Nanobody designs against an IreB family regulatory phosphoprotein from Bacillota

Target sequence: MDLTPQERQVLEVVFTALQERGYDPARQLAHFLVTGEPAYITAHRGARTQAQRLDRVRLVEALVRAYLEPQFRPSSSGNDSPHEGGRAGSG

Starting nanobody, numbered sequentially along the chain: EVQLVESGGGVVQPGGSLRLSCVASRIIYRIKLVAWYRQTPGNQRDWLATIDDEDDLLYADSVKGRFTVSRDNAKNTVYLQMNSLRPEDTALYYCRDLLRGYWGQGTLVTVSS

A model of the two together, with the target as the first chain:
């Protein structure tokens, strides 16, 4: 489950705007995503309006999956072996 | 540790004005992102307005046109100018540093006839 193109575009606008205004964009985005308070996102470049278009739960889910699922996924692409618990060899 | 201190509360008649101040307890710590809130008995704190160090402003609909937030960087102070005050504006007013999460002690505003 990846970010949608719209989510990626919004995050780029928001990140850039926050950076230009001297904030740590990751910190401000984290506060916004957790609280829903638009005050954490600058109005610069329309970022506050863009951020409010996000489905915050959906975005957080996508980010969590993108970071964690590769850590727990069995190895090898193209492998369709059953889930008998054994790890397939690489390749 | 940085504390915010609110001041300027008091008793005023309907239609009157007050200016509240919010200053950091230590001058070396620059206030960057500050929000004003108020609380009436039995209710949660309501957000009113936010200002950052580049004068990026945001107001709640309930106070647009009556309240103005400003800052004086030389004094490391943020202000809330409240005009056309109404009895329903009676509340304890707080400022909050949104980057550090600290609250001030609050300053009481009473609007009574």

All structures, and every verdict on whether a mutation raised, lowered or preserved binding, were computed rather than measured.

Design 1. With D56H, predicted binding went down sharply from that of the starting nanobody, the first incumbent. The binder's Asp56, in CDR2, had formed a salt bridge with target Arg48, hydrogen-bonded to Thr42 and the Ala43 backbone, and rested against Ala43. The variant could not be placed reliably on the target, probably because a bulkier, largely neutral histidine could not replace the carboxylate.

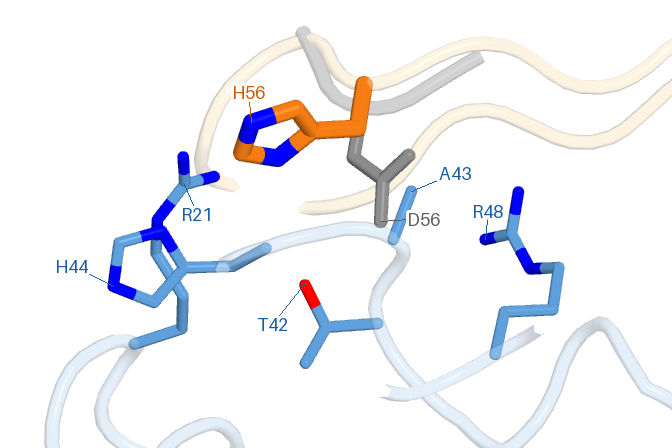
D56H overlaid on the earlier pose near target Thr42, Ala43 and Arg48, with the old side chain gray, the new one orange and target residues blue. These views use one predicted model apiece and draw its polar contacts as dashes; the text counts only contacts that most of the models share.

Design 2. The modeled complex suggested that K32R/D56L greatly loosened binding relative to the incumbent. Lys32, in the binder's CDR1, had hydrogen-bonded to the backbone of target Arg21 and lain against Tyr23. Arginine kept the charge with a larger head, while leucine removed the acid facing target Arg48. No dependable pose emerged, and this pair alone could not apportion the loss.

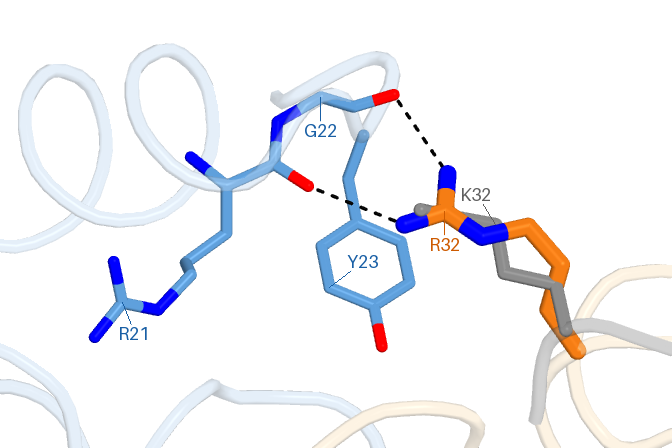
K32R beside target Arg21, Gly22 and Tyr23.

Design 3. Given T50V/L58R, the variant was expected to bind far less well than the incumbent. In CDR2, Thr50 had touched target Ala39, and Leu58 had covered Pro38, Ala39 and Arg48. The variant's placement was uncertain. Putting a positive charge on a mostly nonpolar patch beside target Arg48 was a plausible cause, though neither mutation was tested alone.

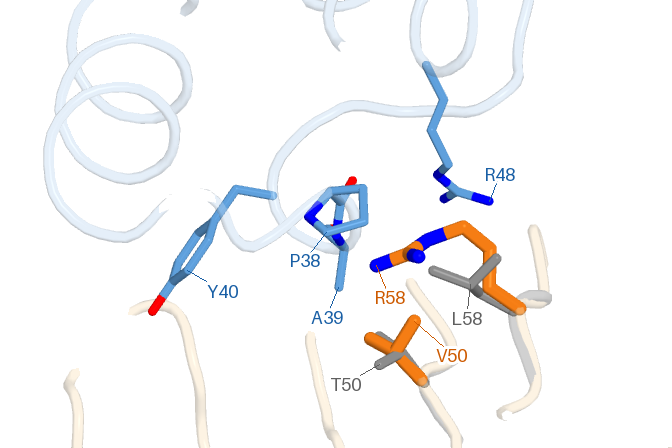
T50V/L58R overlaid on the earlier pose near target Pro38, Ala39, Tyr40 and Arg48.

Design 4. The computed binding call for L58P was a large loss, with no trustworthy pose. Proline is nonpolar, but it lacks the reach with which leucine had spanned target Pro38, Ala39 and Arg48. It also removes a backbone NH and may have distorted the binder's strand.

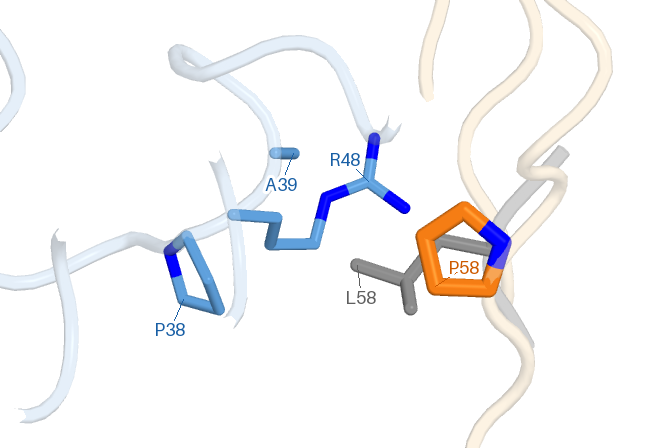
L58P overlaid on the earlier pose near target Pro38, Ala39 and Arg48.

Design 5. With D56K, predicted binding fell steeply. Lysine reversed the charge that had paired with target Arg48 and could not accept hydrogen bonds as aspartate had near Thr42 and Ala43. Repulsion may have added to those losses, and no convincing complex was found.

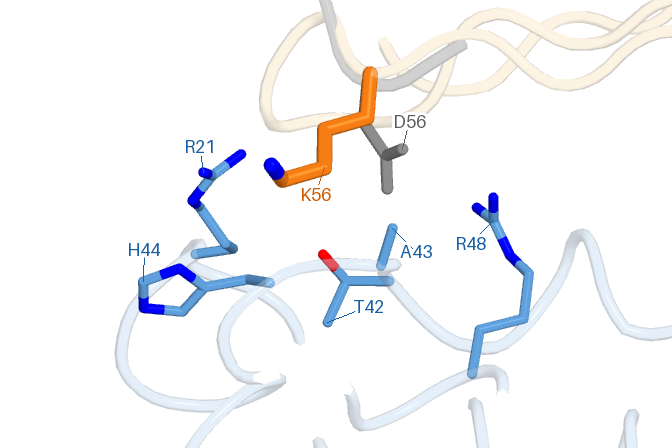
D56K overlaid on the earlier pose near target Thr42, Ala43 and Arg48.

Design 6. Modeling suggested that D52L left binding much looser than the incumbent's. Asp52, in the binder's CDR2, had hydrogen-bonded to target Tyr23, which a leucine side chain cannot do. The variant had no reliable pose, suggesting that this spot needed a polar partner more than extra hydrophobic bulk.

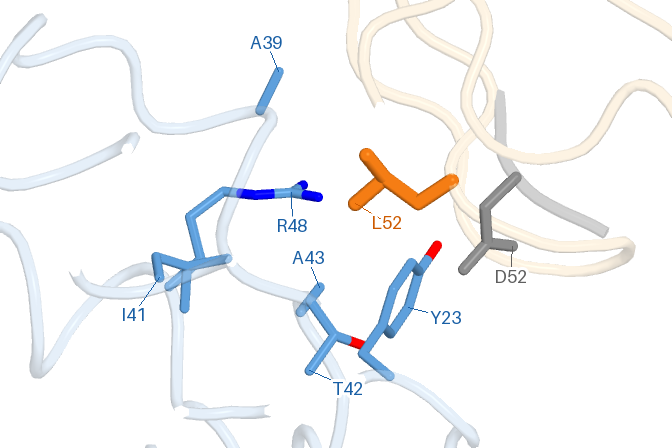
D52L overlaid on the earlier pose near target Tyr23, Ala39, Thr42 and Arg48.

Design 7. Given K32L/D56E, the variant was expected to fall well short of the incumbent. Leucine removed the amine that had reached the backbone of target Arg21. Glutamate kept the charge facing Arg48 but extended it by one carbon. With both changed and no settled pose, it remained open whether glutamate alone would be tolerated.

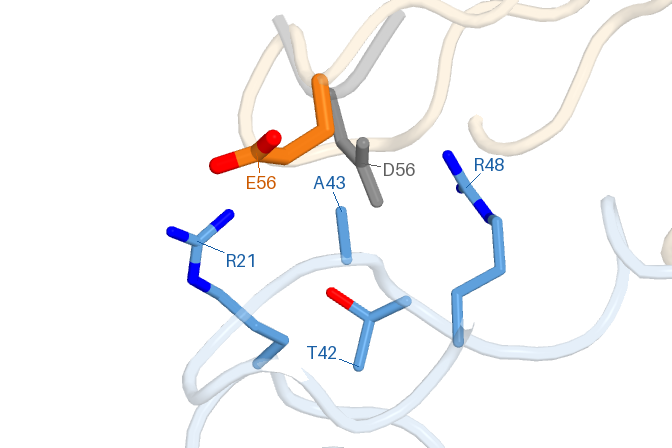
D56E overlaid on the earlier pose near target Arg21, Thr42, Ala43 and Arg48.

Design 8. For D56L alone, the predicted result was a large loss, again without a credible pose. Leucine branches like aspartate but offers neither a charge for target Arg48 nor side-chain hydrogen bonds. This mutation was enough to account for design 2, leaving the effect of K32R unknown.

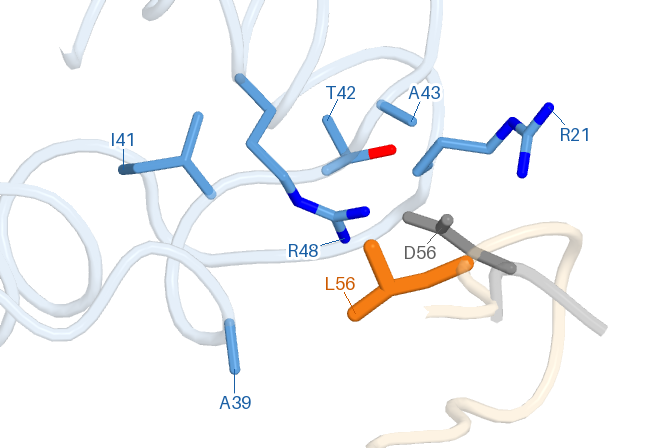
D56L overlaid on the earlier pose near target Thr42, Ala43 and Arg48.

Design 9. With L99T, predicted binding went up, and this variant became the incumbent. In CDR3, Thr99 lay against target Tyr23 and hydrogen-bonded through its backbone to Arg27, just as Leu99 had. The contacts therefore did not explain the gain, although a smaller, beta-branched residue may have suited the loop better.

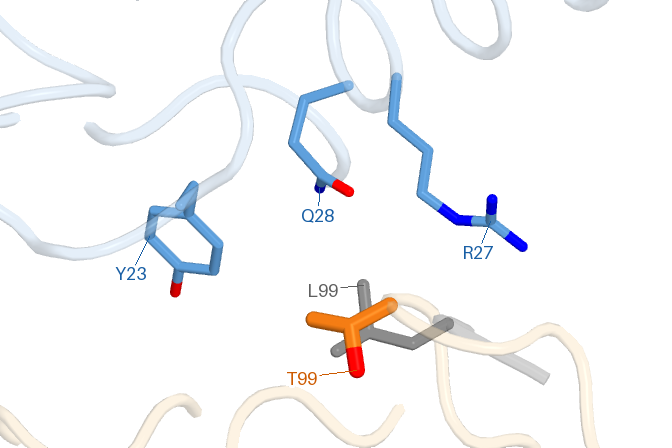
L99T beside target Tyr23, Arg27 and Gln28.

Design 10. The modeled complex suggested that E54G tightened binding further, and it joined L99T in the incumbent. Glu54, in CDR2, had only grazed target Arg21, and glycine did the same. However, the binder's Asp52 and Asp53 both gained salt bridges to that arginine. Glycine may have let the loop turn these neighboring acids toward it.

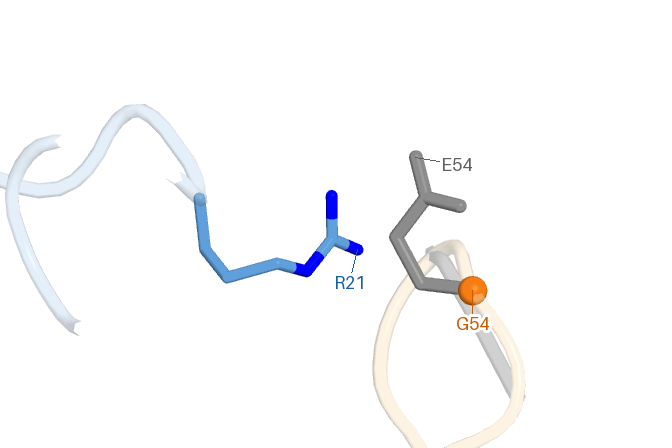
E54G beside target Arg21.

Design 11. Given L98V, the variant was expected to trail the incumbent by a wide margin. Leu98, in CDR3, had sat against target Ala39 and Tyr40 while its backbone hydrogen-bonded to Gln28. Valine is shorter and branches nearer the backbone, so it probably fitted this nonpolar site poorly. No pose could be assigned with confidence.

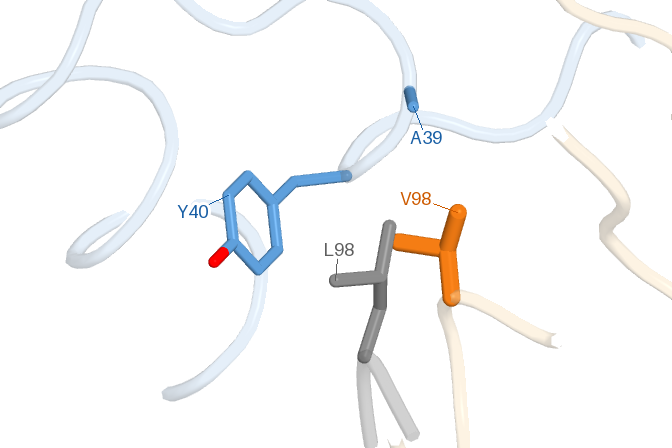
L98V beside target Ala39 and Tyr40.

Design 12. The computed call for D56V was a heavy loss, with the complex poorly defined. In the incumbent, Asp56 still paired with target Arg48 and hydrogen-bonded to the Ala43 backbone. Valine's side chain could do neither, and its failure suggested that compact size was no substitute for an acid.

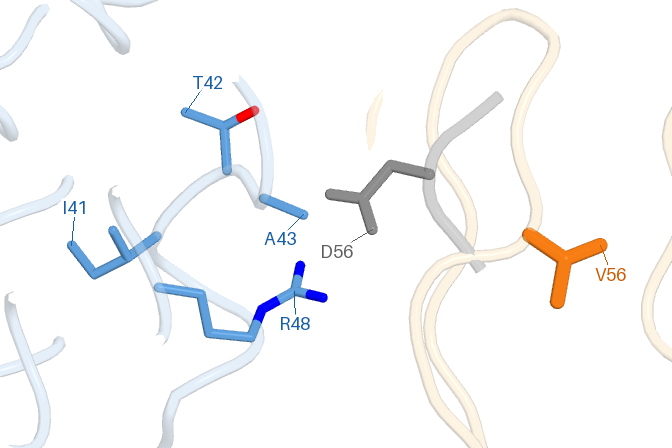
D56V overlaid on the earlier pose near target Thr42, Ala43 and Arg48.

Design 13. With R100K, predicted binding stayed about level, so the incumbent was kept. Both arginine and lysine at this CDR3 position merely brushed target Arg27, leaving little for a conservative swap to alter.

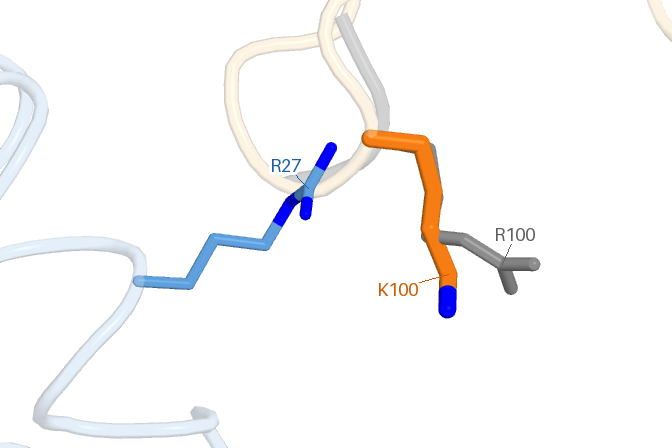
R100K beside target Arg27.

Design 14. Modeling indicated that L98I/T99H weakened binding greatly. Ile98 still touched target Ala39 and Tyr40 but lost the backbone hydrogen bond to Gln28. His99 kept threonine's contacts and added a hydrogen bond to the backbone of target Asp24, while the binder's Leu58 gained contact with Pro38. These additions evidently did not compensate. Beta-branching at position 98 was a suspect, as with valine, but the mutations were not separated.

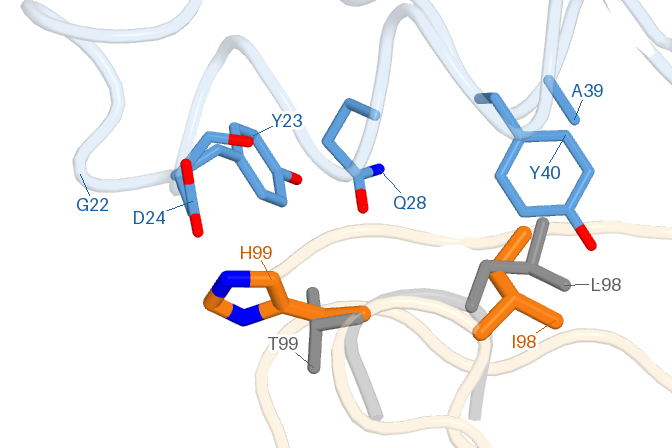
L98I/T99H beside target Tyr23, Asp24, Gln28, Ala39 and Tyr40.

Design 15. Given L98R, the variant was expected to bind much more weakly than the incumbent, and its pose was unreliable. A long, charged side chain replaced the leucine that had covered target Ala39 and Tyr40. Together with valine's result, this suggested that both shape and nonpolar character mattered here.

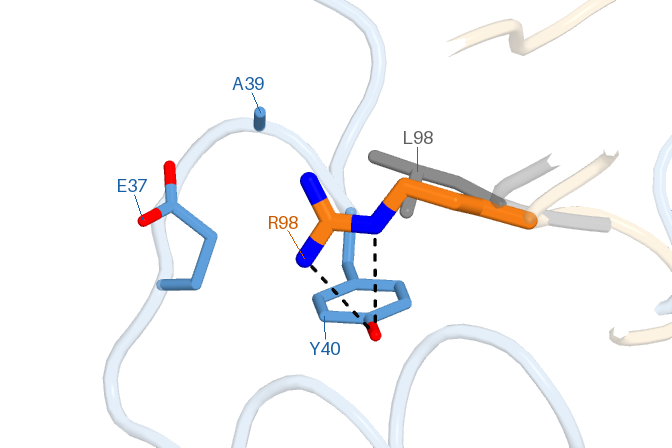
L98R beside target Glu37, Ala39 and Tyr40.

Design 16. The predicted call for T99N was a loss, though a milder one than the earlier losses. Asn99 stayed against target Tyr23, but the backbone hydrogen bond to Arg27 disappeared. Being more polar than either threonine or leucine, asparagine may have sat less well on the aromatic ring and shifted the loop.

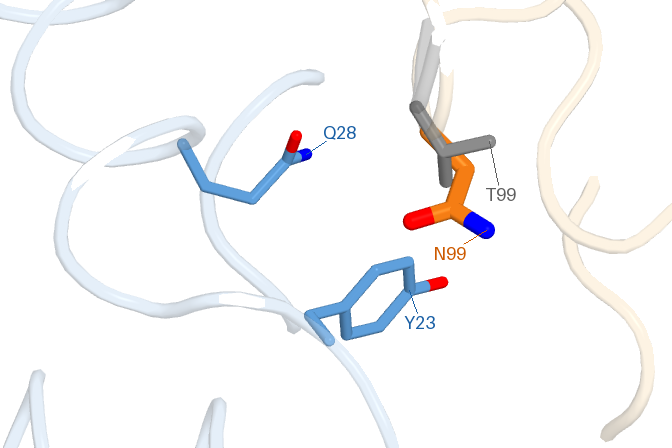
T99N beside target Tyr23 and Gln28.

Design 17. With R100D, computed binding was essentially unchanged, and the incumbent stayed. An acid might have paired with target Arg27, but aspartate only skimmed it, as arginine had. Tolerance of either charge suggested that position 100 contributed little.

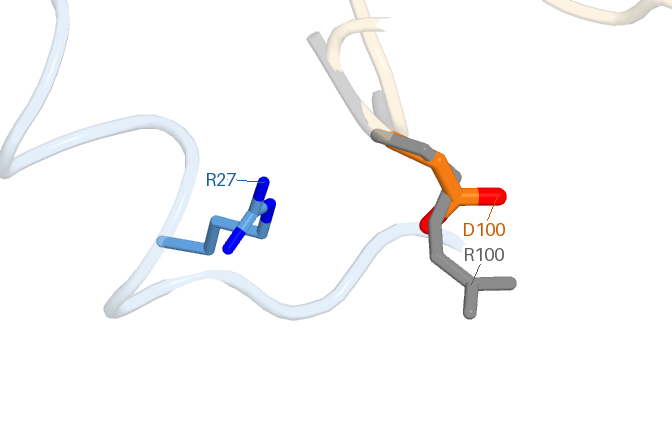
R100D beside target Arg27.

Design 18. The modeled complex suggested that K32I loosened binding severely. The binder's Lys32 had lain along target Gly22 and Tyr23 and hydrogen-bonded to the Arg21 backbone, whereas isoleucine kept only the Tyr23 contact. Lysine's reach and amine apparently outweighed the cost of sitting near Arg21's positive charge.

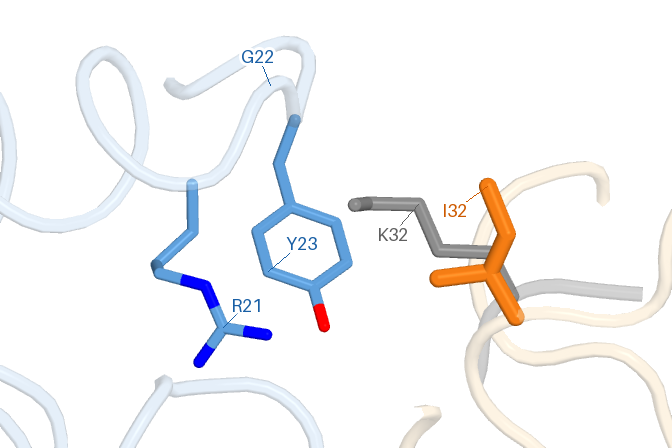
K32I beside target Arg21, Gly22 and Tyr23.

Design 19. Given V34A/T50S, the variant was expected to surpass the incumbent in binding, and it took over. Position 34, in CDR1, made no consistent target contact before or after, and Ser50 touched target Ala39 more lightly than threonine had. Meanwhile, the binder's framework Trp47 gained contact with Ala39, and Leu58 with Pro38. The smaller side chains may have let this face settle closer, but neither mutation could be credited individually.

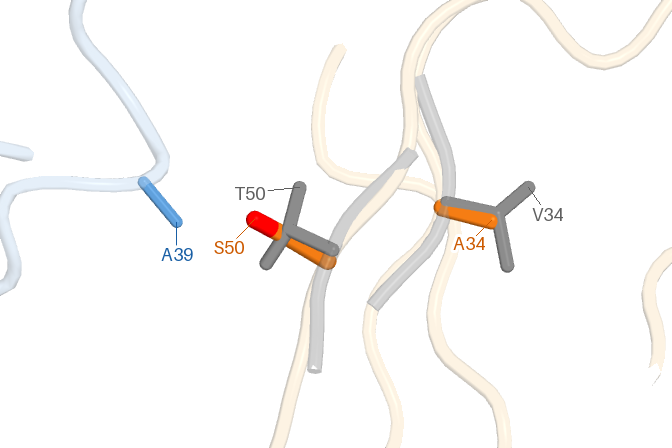
V34A/T50S with target Ala39.

Design 19 was the best overall. It carried V34A/T50S/E54G/L99T, had a confidently modeled interface, and was predicted to bind far better than the starting nanobody.

Final sequence: EVQLVESGGGVVQPGGSLRLSCVASRIIYRIKLAAWYRQTPGNQRDWLASIDDGDDLLYADSVKGRFTVSRDNAKNTVYLQMNSLRPEDTALYYCRDLTRGYWGQGTLVTVSS

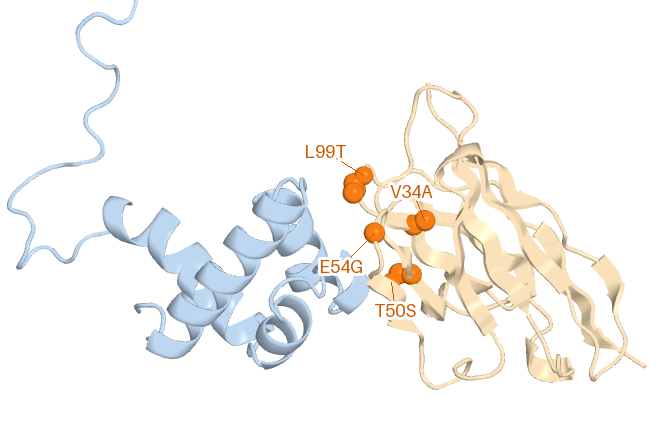
The whole final complex, with the target pale blue, the binder pale orange and side chains that differ from the start shown as orange spheres.

Against this target, the predictions favored short acids facing two helical arginines: binder Asp56 for Arg48 and the Ala43 backbone, and Asp52 and Asp53 for Arg21, helped by glycine at position 54. They also favored the long, hydrogen-bonding Lys32 along the target's Arg21 to Tyr23 stretch. The target's Pro38, Ala39 and Tyr40 patch suited nonpolar cover from Leu58, Leu98 and Trp47, with the smaller Ala34 and Ser50 preferred as a pair. Threonine was the best residue tried at position 99, where it joined Leu33 against target Tyr23, although its backbone bond to Arg27 was absent from the final model. The binder's Tyr37 and Arg96 hydrogen-bonded to target Glu37 and Tyr40, respectively, but were never varied.

The predictions disfavored removing the acid at 52 or 56, isoleucine at 32, proline at 58, valine or arginine at 98, and asparagine at 99. Position 100 accepted either charge. The predicted gains all came from smaller side chains next to the main contact residues, with those residues left intact.